Researcher: What surface does this 65-residue minibinder cover on bacterial cyclic pyranopterin monophosphate synthase?

The target sequence: MIDVGAKKDTKRMAKARAFIKLNTQIIALIRGNKIPKGNVLEAARFAGILAAKNTAGIIPLCHNLPLNYVGVEFKIKENGVLIESEARCTGKTGVEMEALVACTVAALTIYDMCKMFAQDLEITGACLAEKRGGKSGIYRKKG

The starting binder: QPKLADLNKRQMKLIQEVFQLALDNHDSLSDEQMSEIFKDLIDMLYNGASEEEIEELRKKVEKLA

This is the structural model for those sequences.
Amino acid sequence: MIDVGAKKDTKRMAKARAFIKLNTQIIALIRGNKIPKGNVLEAARFAGILAAKNTAGIIPLCHNLPLNYVGVEFKIKENGVLIESEARCTGKTGVEMEALVACTVAALTIYDMCKMFAQDLEITGACLAEKRGGKSGIYRKKG
Amino acid sequence: QPKLADLNKRQMKLIQEVFQLALDNHDSLSDEQMSEIFKDLIDMLYNGASEEEIEELRKKVEKLA
Repeated sequence: MIDVGAKKDTKRMAKARAFIKLNTQIIALIRGNKIPKGNVLEAARFAGILAAKNTAGIIPLCHNLPLNYVGVEFKIKENGVLIESEARCTGKTGVEMEALVACTVAALTIYDMCKMFAQDLEITGACLAEKRGGKSGIYRKKG
Repeated sequence: QPKLADLNKRQMKLIQEVFQLALDNHDSLSDEQMSEIFKDLIDMLYNGASEEEIEELRKKVEKLA
């Protein structure tokens, strides 16, 4: 854990993403609202936000942060769901772990609710997409 | 906006329990009822909720199920 007590509070933002690979049957069920309809993605949104608020309880080196905003959004693709998260705070440390926790736990929630339909679900591509704030400026992942 | 100071560990646990209760009873709830319950839970994460408010939502879910 790094001592950040001397740092100045600044506005901080991070975006993360992950992808859950799902077969065409499951995608059709999600699009048709047939796996507790819309509830899979709404449940995943809830779980992601809850997990982001509890990141310090999950990731031992993270500080407890006063999050101003956590959002989780979904894009349904032919072979899975793209999960995009954003976290914001005003504070002394970045929020990249909160964003990563949000999207990965959302992905795990989709996995859990869909696993009755397939054995070969896969979560891939969990990464930081963007961060802003602090002294290091802006980061954006290429691609 | 989320407020870390508004929800302690017990409040977070109680909210998660109501979420699980709704999922466990999804067959007894309409899509509209499920959506409303999830909206209320998300609002509690953003704006906070007392234990009494969370327990009221639990009772609502139990009544509907």

Modeller: Two binder helices lie across a largely hydrophobic helical face formed by the target's Ala43, Phe46, Ile49 and Leu50, flanked by Glu42 and Lys53. All structures and binding outcomes here are computed, with no measurements behind them.

Researcher: What does Pro2→Lys do in the binder's opening loop?

Modeller: Predicted binding is about the same, so the start remains the baseline, the best design so far. Either side chain only grazes target Asn68 and Tyr69, and a new hydrogen bond from binder Gln1 to target Arg88 brings no evident benefit.

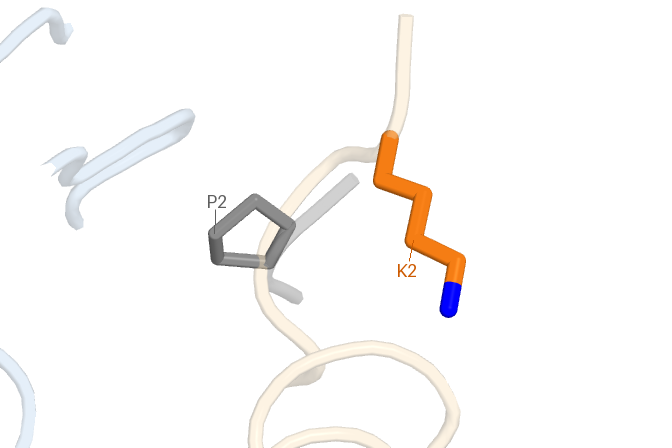
Pro2→Lys, with the old binder laid onto the new pose, old side chain gray and new orange; target residues, blue in close-ups, are too distant to appear. Dashes in these pictures mark polar contacts in a single prediction; a bond that most other predictions lack is treated as absent in the text.

Researcher: And Gln1→Met + Met12→Ile + Gln16→Ser + Tyr46→Phe?

Modeller: This variant is less likely to bind, by the model, and is dropped. The original residues touch target Tyr69, Leu50, Lys53 and Ile49, and binder Tyr46 hydrogen-bonds to the target's Val70 backbone. Phenylalanine lacks the hydroxyl for that bond, but with four mutations and no reliable pose, the cause stays open.

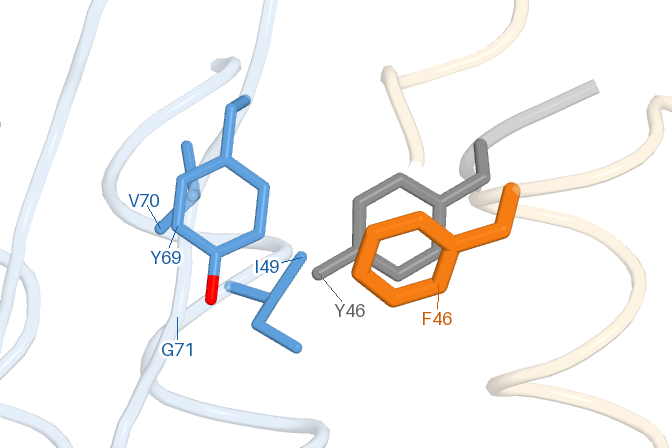
Tyr46→Phe beside target Ile49, Tyr69 and Val70.

Researcher: What about Gln1→Asp + Pro2→Ile + Leu4→Val + Met34→Gln?

Modeller: The set is expected to reduce affinity, so the baseline stands. Beforehand, binder Gln1 rests on target Tyr69 and binder Leu4 on target Lys53, while the other two make little contact. The variant cannot be placed with confidence, leaving its contacts unknown.

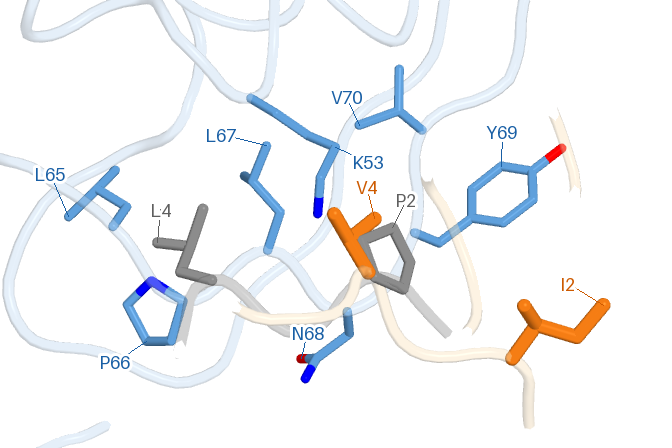
Leu4→Val + Pro2→Ile laid onto the earlier pose, near target Lys53, Asn68 and Tyr69.

Researcher: How does Asp31→His fare, in the second helix?

Modeller: It is predicted to boost binding and becomes the baseline. Aspartate has no lasting contact, whereas histidine reaches a target loop, hydrogen-bonding to the backbone of Asn33 and Ile35 and lying against Asn33, Lys34 and Gly38. Its polar ring probably suits this exposed backbone. Binder His26 and Ser35 also gain hydrogen bonds, to target Pro36 and Glu42 respectively.

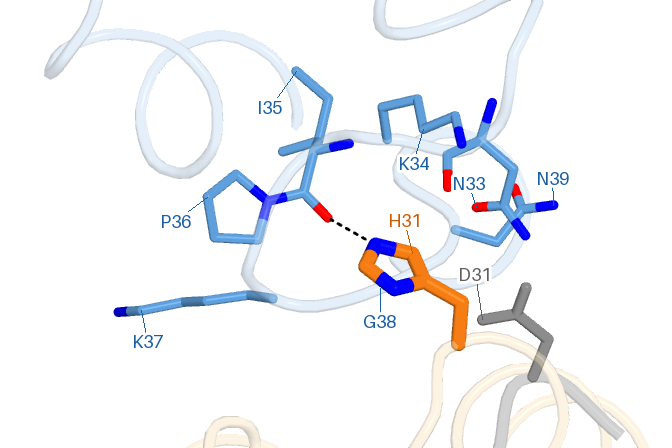
Asp31→His with target residues Asn33 through Asn39.

Researcher: And Met12→Asp, in the first helix?

Modeller: The modelled interaction gets much stronger, and the mutation is kept. Methionine lies against target Leu50 and Lys53. Aspartate still touches that leucine and forms a salt bridge with the lysine, suggesting that this edge of the hydrophobic face rewards a complementary charge.

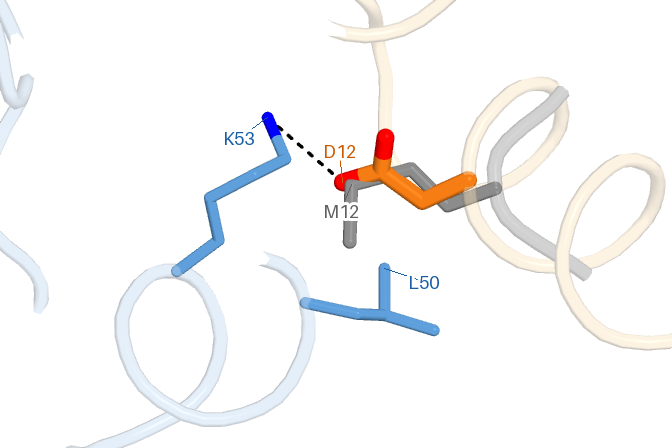
Met12→Asp with target Leu50 and Lys53.

Researcher: What comes of Gln1→Ile + Pro2→Tyr + Phe38→Met + Lys39→His?

Modeller: It is expected to be a far weaker binder and is set aside. Binder position 1 loses its hydrogen bond to target Tyr69, position 38 gives up most of its packing against target Glu42 and Ala43, and position 39 leaves that glutamate. Any of these losses could contribute.

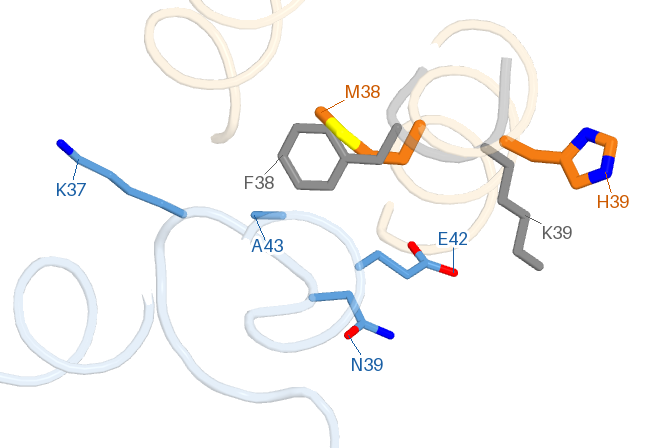
Phe38→Met + Lys39→His near target Lys37, Asn39, Glu42 and Ala43.

Researcher: What does Ser35→Asp do in the second helix?

Modeller: It is expected to enhance affinity and joins the baseline. The side chain switches its hydrogen bond from target Glu42 to target Asn33, and binder Phe38 gains contact with target Gly38. A carboxylate readily accepts hydrogen bonds from an amide, which may secure this loop.

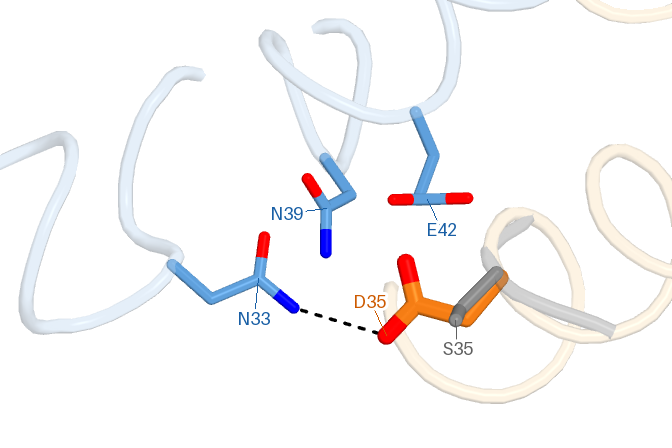
Ser35→Asp with target Asn33, Asn39 and Glu42.

Researcher: Further along that helix, what about Leu45→Phe?

Modeller: Expected affinity hardly moves, so leucine stays. Both residues touch target Phe46, Ile49 and Lys53. The ring adds target Leu50, but binder Asp12 loses that same contact and binder Leu4 loses target Lys53, perhaps cancelling the gain.

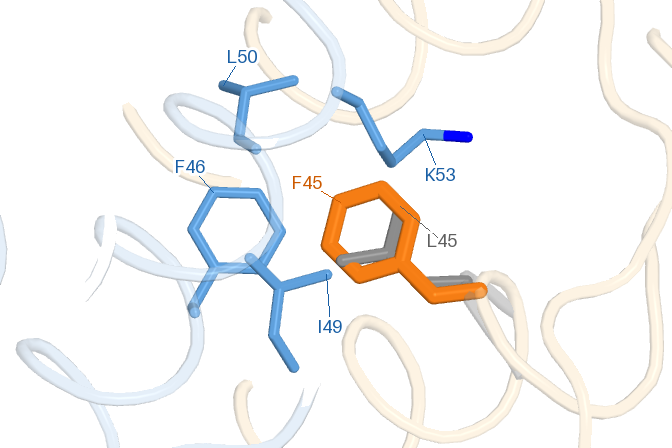
Leu45→Phe among target Phe46, Ile49, Leu50 and Lys53.

Researcher: And Leu45→Tyr?

Modeller: By the model, this variant is far less likely to bind, and leucine again stays. Tyrosine reaches the same target residues as phenylalanine, so the ring alone is an unlikely cause. Its hydroxyl may be costly to bury here, and binder Phe38 also loses touch with target Gly38.

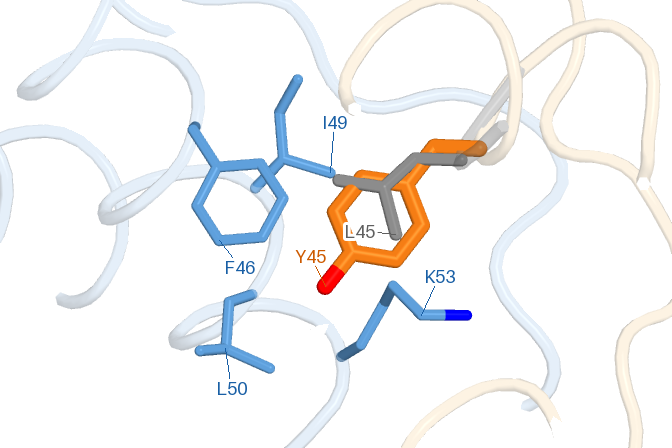
Leu45→Tyr among target Phe46, Ile49, Leu50 and Lys53.

Researcher: How does the trial of Pro2→Gln + Lys3→Glu + His26→Tyr + Phe38→Leu turn out?

Modeller: It is predicted to diminish binding sharply and is discarded. Binder positions 2, 26 and 38 lose target Tyr69, Pro36 and Gly38 respectively, and position 3 no longer brushes target Asn68. Binder Leu4 also loses its backbone hydrogen bond to that asparagine. No single mutation can be blamed.

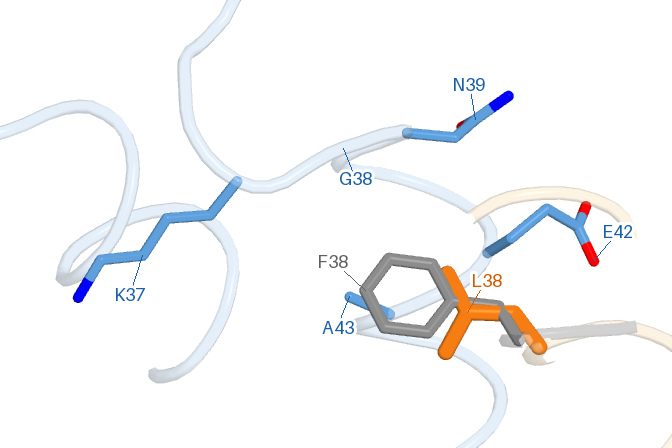
Phe38→Leu near target Gly38, Glu42 and Ala43.

Researcher: What happens with Asp35→Arg?

Modeller: The modelled interaction gets much weaker, so aspartate remains. Arginine forfeits the hydrogen bond to target Asn33 and finds no stable partner, while binder His31 and Phe38 both lose target Gly38. A long, positive side chain seems ill suited beside this lysine-bearing loop.

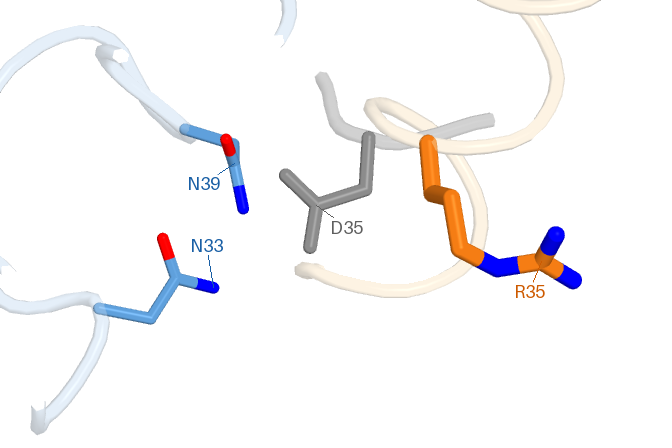
Asp35→Arg with target Asn33 and Asn39.

Researcher: And Leu23→Met, in the first helix?

Modeller: The design is about as likely to bind as before, by the model, and the baseline holds. Methionine settles against target Lys37 and Met113, which leucine only skims, but that closer fit brings no clear advantage by itself.

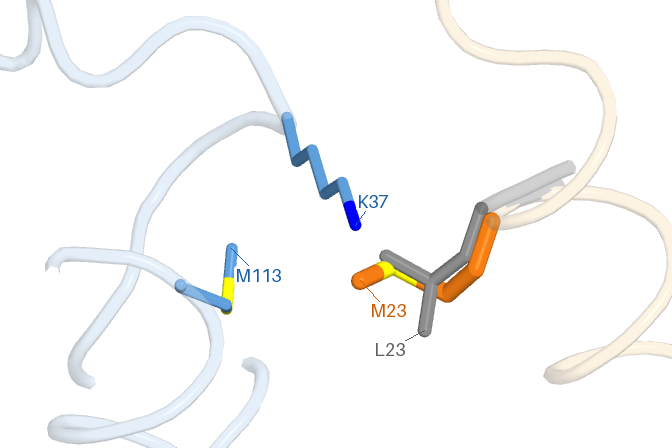
Leu23→Met with target Lys37 and Met113.

Researcher: What about Leu7→Glu, early in that helix?

Modeller: It is expected to reduce affinity greatly and is not kept. Leucine only brushes target Lys53 and glutamate has no persistent contact, so direct contacts explain little. Leucine may support the binder's own fold, which would fit the distant losses of binder Pro2 from target Tyr69 and binder His31 from target Ile35.

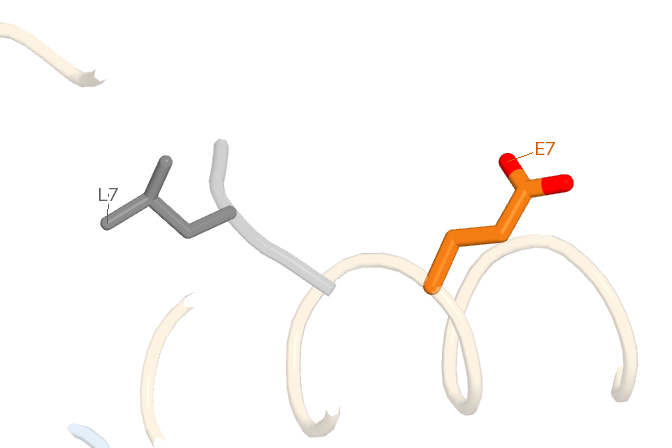
Leu7→Glu, with the old binder laid onto the new pose and no target residue near enough to draw.

Researcher: At the helix's other end, how does His26→Asn do?

Modeller: The result is expected to be a much weaker binder, so histidine stays. Histidine lies against target Pro36 and Lys37; asparagine keeps the lysine contact and trades packing on the proline for a hydrogen bond to its backbone. That modest exchange does not explain so large an effect.

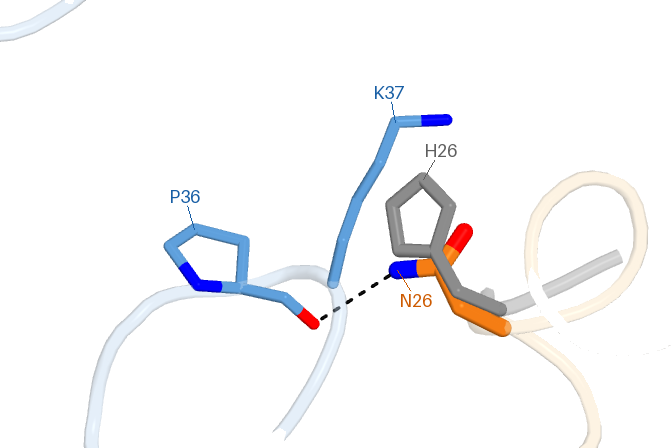
His26→Asn with target Pro36 and Lys37.

Researcher: What about Ile15→Leu + Leu23→Met + Phe38→Leu + Tyr46→Gln?

Modeller: Together they are predicted to boost binding, and all four enter the baseline. Binder Leu15 keeps contact with target Phe46, and binder Met23 meets target Lys37 and Met113. Binder Leu38 retains target Glu42 and Ala43 but loses Gly38. Binder Gln46 gives up target Tyr69 while preserving the Ile49 contact and the hydrogen bond to Val70's backbone, its amide presumably replacing the hydroxyl as donor. Binder Asp35 also gains a hydrogen bond to target Asn39. The credit belongs to the set, since Leu23→Met alone changes little and the others are never isolated.

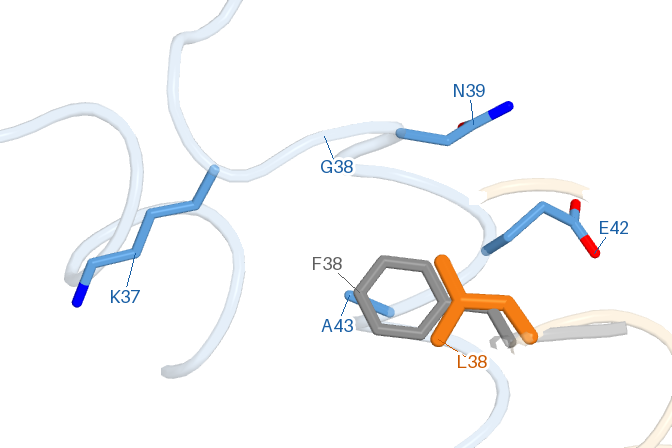
Phe38→Leu with target Gly38, Asn39, Glu42 and Ala43.

Researcher: And Leu15→Lys + Gln16→Arg + Phe19→Met + Gln46→Arg?

Modeller: The modelled interaction weakens greatly, and the baseline is unchanged. Binder Lys15 scarcely reaches target Phe46, and binder Arg46, though keeping its hydrogen bond, sits close to target Arg45. Binder positions 16 and 19 keep their partners. Lost hydrophobic packing and charge repulsion are both plausible causes.

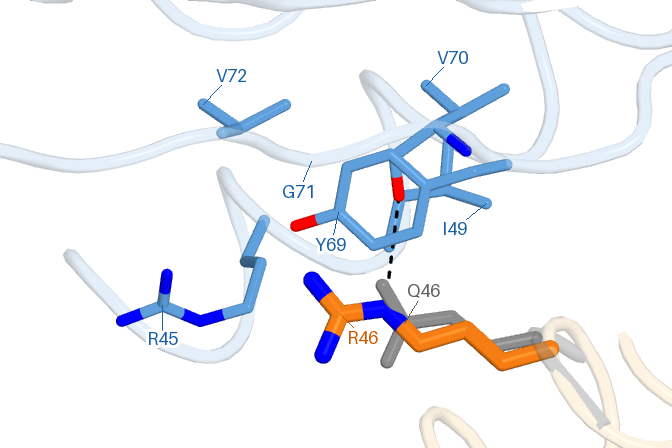
Gln46→Arg near target Arg45, Ile49 and Val70.

Researcher: What does His26→Ser do?

Modeller: Predicted binding stays roughly level, and histidine is retained. Serine touches target Lys37 but loses both the packing and the backbone hydrogen bond that histidine now makes with target Pro36. Those contacts appear dispensable in this baseline, so lost proline packing is a doubtful explanation for the asparagine result.

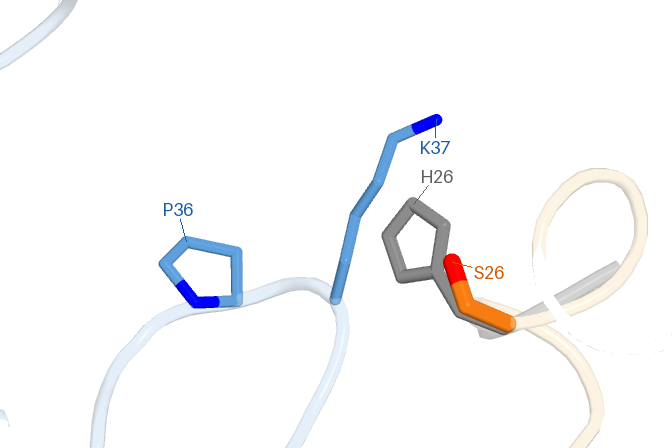
His26→Ser with target Pro36 and Lys37.

Researcher: How about Lys9→Arg + Gln16→Ser + Asp35→Lys + Leu45→Tyr?

Modeller: The model makes this variant far less likely to bind, and it is dropped. In the baseline, binder Lys9 grazes target Asn64, binder Gln16 and Leu45 share target Leu50, and binder Asp35 bonds to target Asn33 and Asn39. No trustworthy pose emerges for comparison. Earlier trials cast suspicion on tyrosine at 45 and a positive charge at 35, without settling the cause here.

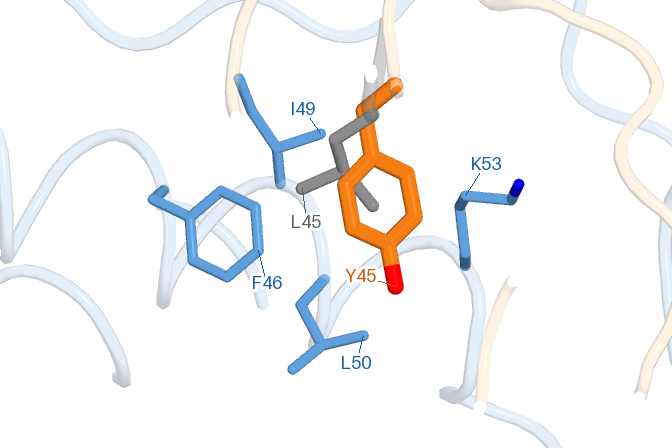
Leu45→Tyr with target Phe46, Ile49, Leu50 and Lys53.

Researcher: Which design is best overall?

Modeller: The one carrying Met12→Asp + Ile15→Leu + Leu23→Met + Asp31→His + Ser35→Asp + Phe38→Leu + Tyr46→Gln. It is expected to be a much stronger binder than the start, and its interface is predicted with confidence.

Its sequence: QPKLADLNKRQDKLLQEVFQLAMDNHDSLSHEQMDEILKDLIDMLQNGASEEEIEELRKKVEKLA

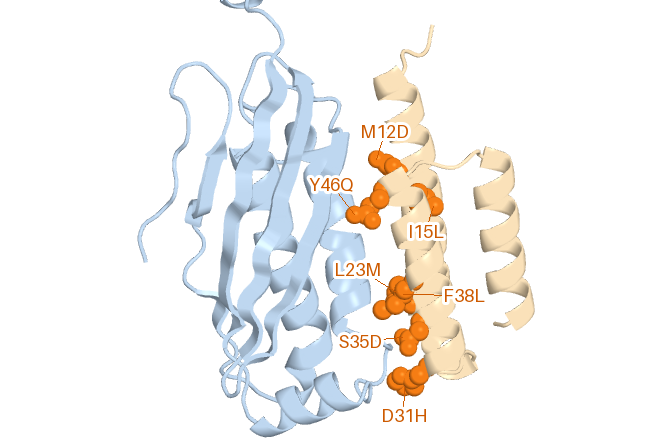
The final complex, with the target pale blue, the binder pale orange and side chains that differ from the start as orange spheres.

Researcher: So what does this target want from a binder?

Modeller: The predictions favor a hydrophobic center, with binder Leu15, Phe19, Leu41, Ile42 and Leu45 gathered around target Phe46. At the edges they favor matched polar groups: aspartate at binder position 12 for target Lys53, histidine at 31 and aspartate at 35 for the target loop around Asn33, and a neutral hydrogen-bond donor at 46 for the target's Val70 backbone.

In the binder, they argue against arginine at 35, tyrosine at 45, glutamate at 7 and asparagine at 26, although phenylalanine at 45 and serine at 26 are tolerated. Positive charges at 15 and 46 also look unfavorable, though that evidence comes only from a combined trial.